# Side-chain fit in a nanobody modelled against a ParE-like toxin domain

A protein surface that mixes greasy and charged groups poses an awkward chemical problem: a binder must cover the nonpolar patches without stripping water from polar groups it cannot partner. The site examined here, on a ParE-like toxin domain-containing protein from Alphaproteobacteria, was such a surface, with aromatic and aliphatic side chains on its strands and polar residues in the neighbouring helices and loops. All structures, and all judgements of whether binding rose, fell or held, were computed rather than measured.

Target sequence: MREDSYWTAFDDLPRDIQKLAESNYKLWKEKPSHASLRFKQIHPSKPIFSFRVGLRHRTVGVQTPDENLVWFWIGSFEQYKDTINE

Starting nanobody (VHH) sequence: QVQLQESGGGLVQAGGSLRLSCTASGRIENNYVVGWFRQAPGKEREFVAQVLWIVGLTSYADSVKGRFTISRDNAKNTVYLQMNSLKPEDTAVYYCAATNNFGKPTPERYKYWGQGTQVTVSS

Residues were numbered sequentially along each chain, not by an antibody scheme. In the starting model, the binder's CDR1 met target E3, S5 and F72, its CDR2 reached from H43 and K46 to V62, F72, I84 and E86, and its CDR3 lay against W73 and the helix bearing Q79, D82 and T83. Each step introduced one mutation into the reference, meaning the best design up to that point.

## 1. L52I

The predicted consequence of L52I in CDR2 was plainly weakened binding. The leucine had rested against target F72, whereas isoleucine met T83 instead. Moving the branch closer to the backbone apparently traded an aromatic partner for a less favourable one, and the starting design remained the reference.

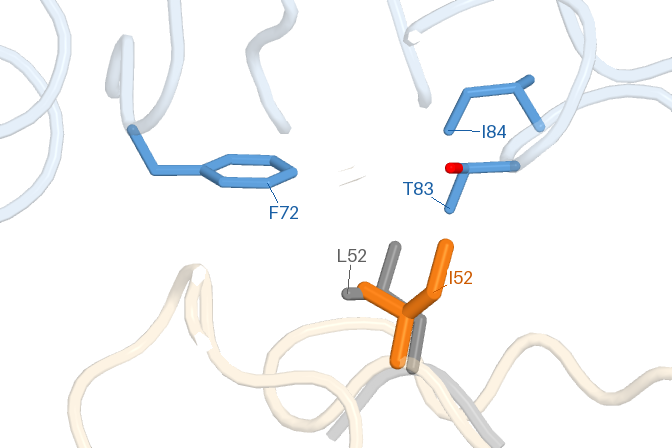
L52I beside target F72, T83 and I84, with the old side chain in gray, the new one in orange and target residues in blue. In every panel, a dashed line is a polar contact in that particular model; the text counts only contacts that most of the models share.

## 2. L57Y

L57Y in the binder was expected to lower affinity sharply. This CDR2 leucine had lain against target H43 and I84, but the tyrosine variant could not be placed reliably. A longer, rigid ring may not have suited that space, and leucine was kept.

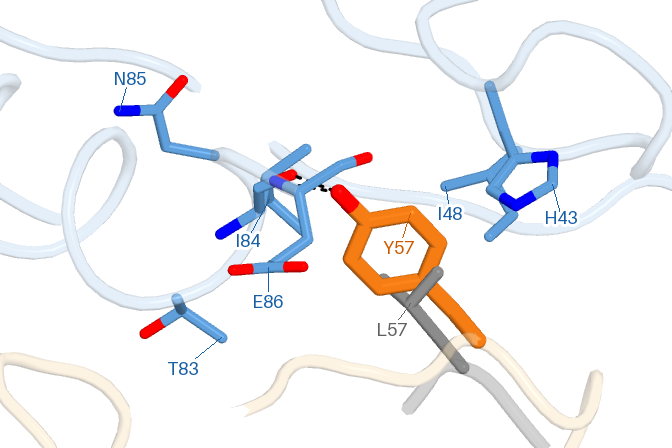
L57Y with target H43, I48 and I84 among the residues shown.

## 3. I54V

Relative to the reference, I54V was predicted to bind plainly better. Valine preserved this CDR2 position's contacts with target V62 and F72, while neighbouring binder V55 lost touch with V62. Removing a methylene may have eased crowding, although the contacts alone did not explain the gain. The variant became the reference.

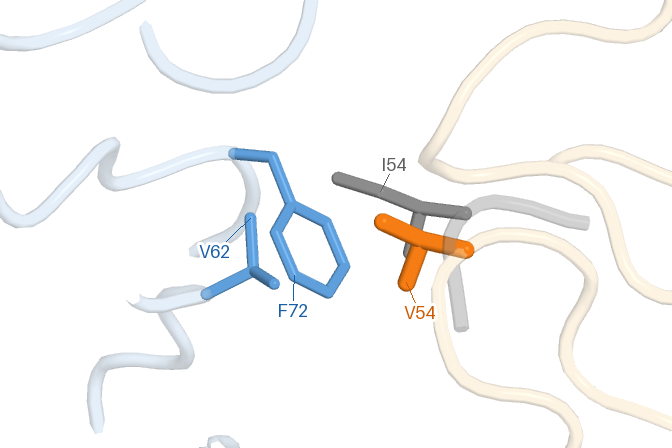
I54V next to target V62 and F72.

## 4. F102H

Carrying F102H, the binder was computed to bind far worse. The CDR3 phenylalanine had nestled among target W73, Q79, T83 and I84, with a backbone hydrogen bond to Q79. Histidine gave no dependable binding geometry, perhaps because its smaller, polar ring was costly to bury there. It was discarded.

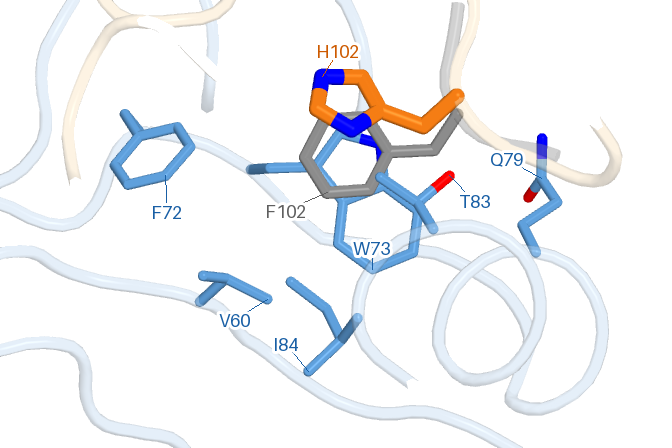
F102H laid onto the earlier design's pose, near target W73, Q79, T83 and I84.

## 5. V55F

Put simply, V55F was predicted to make the binder stick much less tightly. The CDR2 valine had touched target K46, P47 and I48 and made a backbone hydrogen bond to K46. With phenylalanine the arrangement became uncertain, suggesting that its bulk obstructed this close approach. Valine stayed.

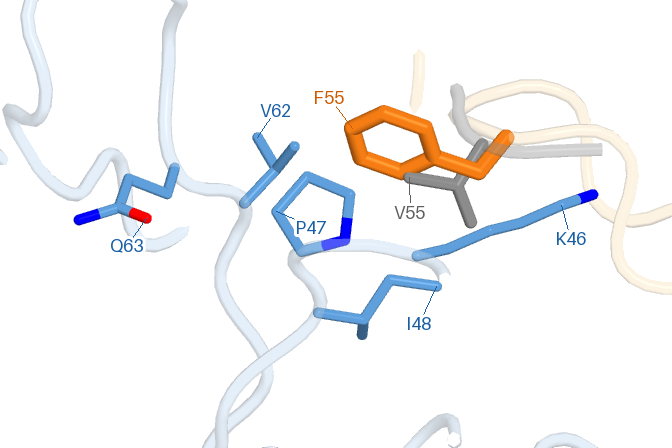
V55F alongside target K46, P47 and I48.

## 6. F102W

The computed consequence of F102W was greatly strengthened binding. Tryptophan retained phenylalanine's contacts with target W73, Q79, T83 and I84 and also reached V60 and F72 on the strands. Backbone hydrogen bonds from binder position 102 to Q79 and from binder G103 to T83 disappeared, while binder K104 gained one to D82. The broader nonpolar coverage of the indole ring probably outweighed those losses. This design, with V54 and W102, became the reference.

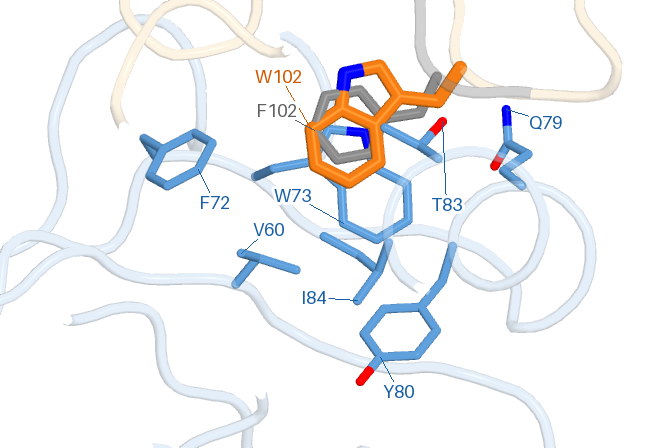
F102W among target V60, F72, W73, Q79, T83 and I84.

## 7. W102G

W102G in the binder was expected to reduce affinity severely. Glycine removed the entire side chain that had bridged the target's strands and helix, and no credible complex emerged. Lost burial and a more flexible CDR3 could both have contributed. Tryptophan was retained.

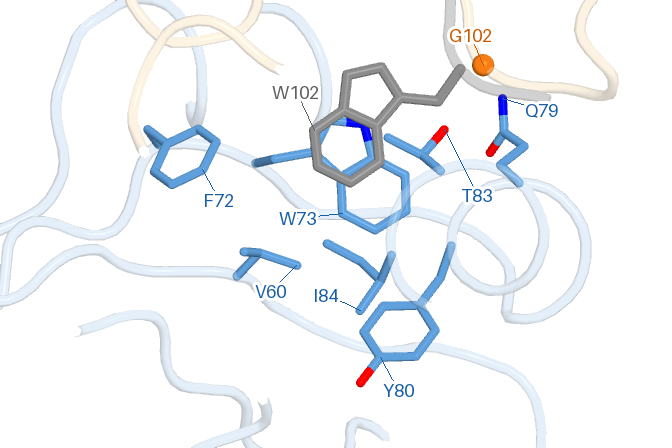
W102G superimposed on the earlier design's pose, with target V60, F72, W73 and I84.

## 8. W102Y

Relative to the reference, W102Y probably bound far worse, according to the modelling. Tyrosine contacted target W73, Q79, Y80 and T83 but gave up V60, F72 and I84. Hydrogen bonds appeared from its backbone to Q79, from binder G103 to T83 and from binder Q50 to the T83 backbone, while binder N30 left F72 and K104 lost its bond to D82. The new polar links evidently did not replace the nonpolar contacts, and the mutation was dropped.

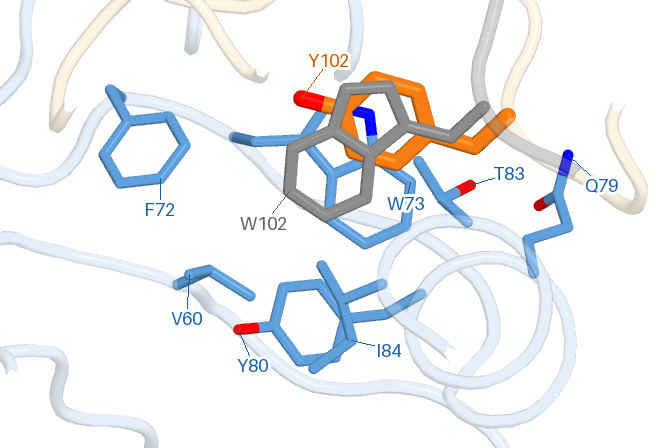
W102Y with target V60, F72, W73, Q79, Y80, T83 and I84.

## 9. G56E

Carrying G56E, the binder was predicted to bind much like the reference. Both residues at this CDR2 position only grazed target K46, so the nearby opposite charge yielded no salt bridge. The backbone bond between binder K104 and target D82 vanished without evident cost. The reference was unchanged.

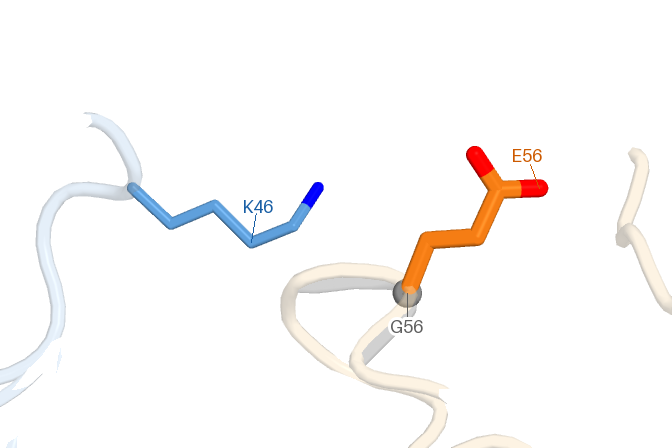
G56E near target K46.

## 10. S59E

In the prediction, S59E made the binder stick far less tightly. The CDR2 serine had only brushed target T83 in the reference, yet the glutamate variant had no well-defined placement. Repulsion from target D82 and E86, or simple crowding, might have been responsible. Serine was kept.

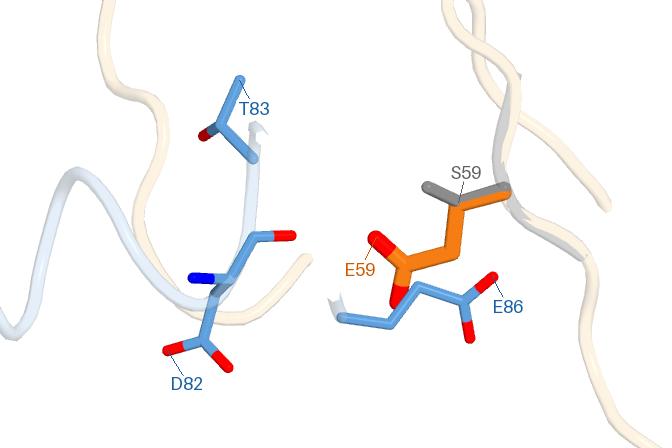
S59E overlaid on the earlier design's pose, beside target D82, T83 and E86.

## 11. T58N

The modelled consequence of T58N was roughly preserved binding. A glancing contact between this CDR2 position and target E86 gave way to an equally faint one with N85. Neither side chain appeared to contribute much, and the reference stood.

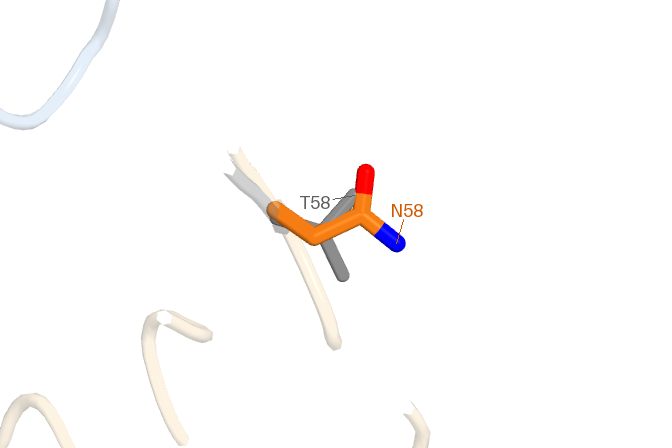
T58N, with no target residue close enough to be drawn.

## 12. E29L

E29L in the binder was expected to leave affinity essentially intact. Neither glutamate nor leucine at this CDR1 position engaged the target consistently, which presumably made the switch from charged to nonpolar immaterial. It was not carried forward.

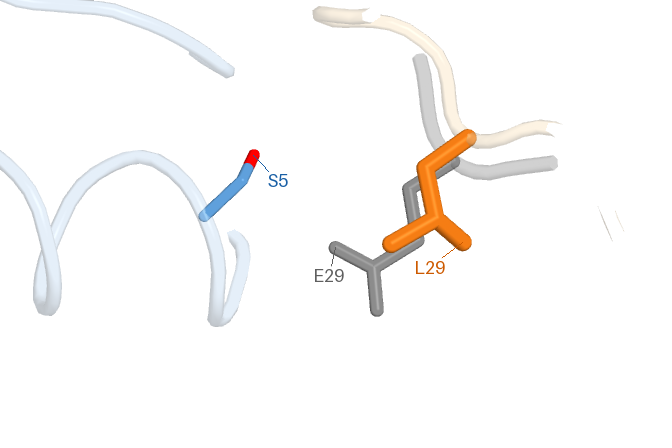
E29L in the vicinity of target S5.

## 13. W102M

Relative to the reference, W102M was computed to bind far worse. Methionine kept target W73, T83 and I84 but missed V60 and F72. Backbone bonds from binder positions 102 and 103 to Q79 and T83 returned, binder V55 regained V62, and the K104 bond to D82 was lost. Like phenylalanine and tyrosine, methionine lacked tryptophan's reach, suggesting that ring size and shape mattered beyond hydrophobicity. Tryptophan remained.

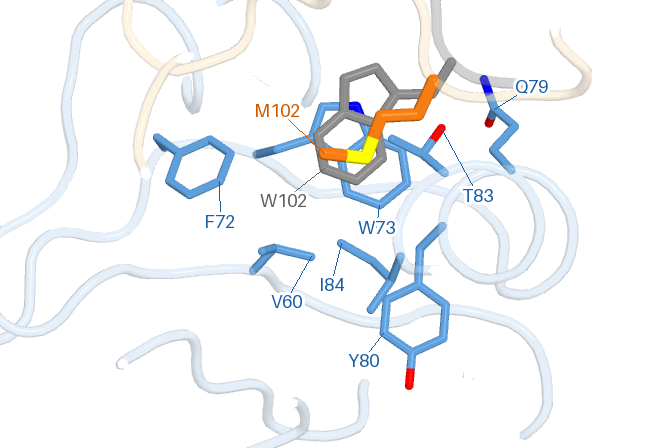
W102M amid target V60, F72, W73, T83 and I84.

## 14. T58K

Carrying T58K, the binder was expected to bind about as well as the reference. Threonine had skimmed target E86, but lysine made no lasting contact despite its complementary charge. As with asparagine, the position seemed peripheral, and threonine was left in place.

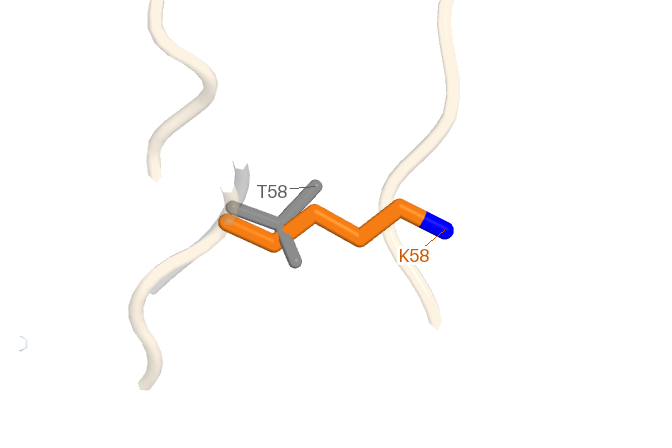
T58K, shown without target residues because none lay near enough.

## 15. N31L

Put simply, N31L was predicted to loosen the binder's hold considerably. The CDR1 asparagine had sat against target S5 and F72, whereas leucine left the binding mode unresolved. Despite the aromatic neighbour, this spot may have favoured a flat, polar amide over a branched hydrocarbon. The mutation was rejected.

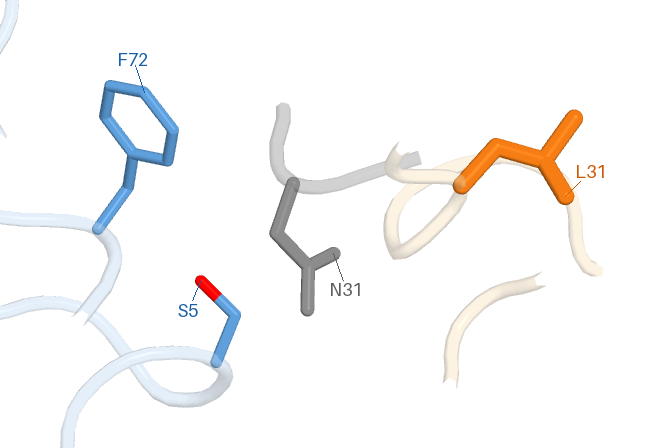
N31L placed on the earlier design's pose, by target S5 and F72.

## 16. N30V

The predicted consequence of N30V was much weakened binding. This CDR1 asparagine had hydrogen-bonded to target E3 and contacted F72; valine, unable to form that side-chain bond, merely skirted S5 and F72. Elsewhere in the binder, N31 lost F72, V54 lost V62, and V55 exchanged its packing against K46 for V62. N30 therefore seemed to help position both loops, and it was retained.

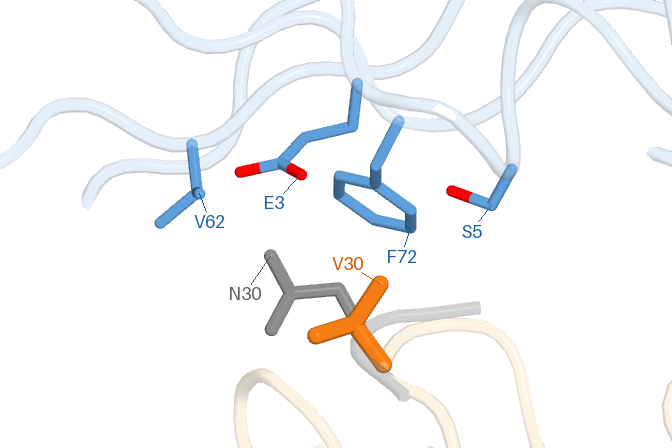
N30V with target E3, S5, V62 and F72.

## 17. V55P

V55P in the binder was expected to lower affinity drastically. Valine had contacted target K46 and I48, with a backbone hydrogen bond to K46, but proline produced no trustworthy pose. Proline lacks an amide hydrogen and constrains the chain, so it may have disturbed the same close approach as phenylalanine, by a different route. It was not adopted.

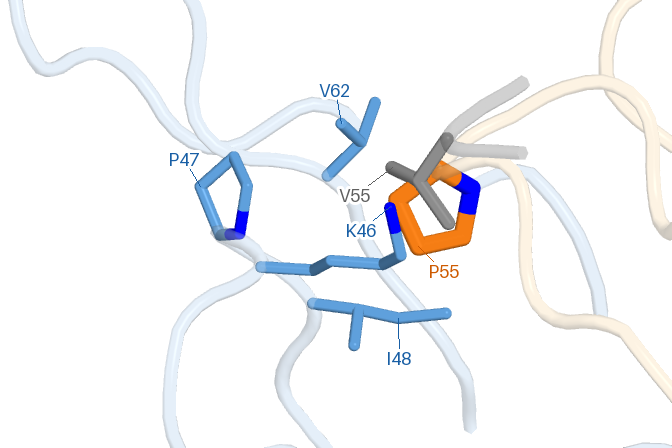
V55P mapped onto the earlier design's pose, near target K46, P47, I48 and V62.

## What the predictions favoured

The best design overall carried I54V and F102W. It was predicted to bind far better than the starting nanobody, with a confidently modelled interface.

Final sequence: QVQLQESGGGLVQAGGSLRLSCTASGRIENNYVVGWFRQAPGKEREFVAQVLWVVGLTSYADSVKGRFTISRDNAKNTVYLQMNSLKPEDTAVYYCAATNNWGKPTPERYKYWGQGTQVTVSS

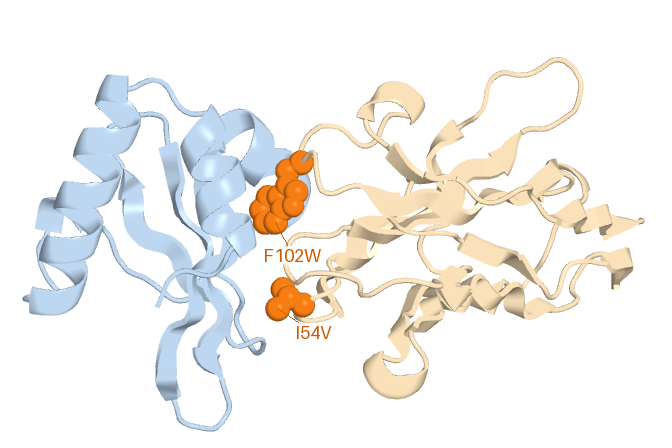
The whole final complex, with the target in pale blue, the binder in pale orange and the side chains that differed from the start as orange spheres.

The predictions favoured, above all, a large aromatic side chain at binder position 102, where only tryptophan of those tried spanned target V60, F72, W73 and the Q79–I84 helical face. In CDR2 they favoured compact aliphatic residues: V54 against target V62 and F72, V55 against K46 and I48 with its backbone bond preserved, L57 against H43 and I84, and leucine over isoleucine at 52. In CDR1 they favoured the polar amides of N30, bonded to target E3, and N31, beside S5 and F72.

Binder positions 29, 56 and 58 tolerated the substitutions tried without predicted gain, and the backbone bond from K104 to target D82 appeared dispensable. The changes to avoid, on this computed evidence, were smaller side chains at 102, aromatic bulk at 55 or 57, proline at 55, glutamate at 59, and aliphatic replacements for the asparagines at 30 and 31.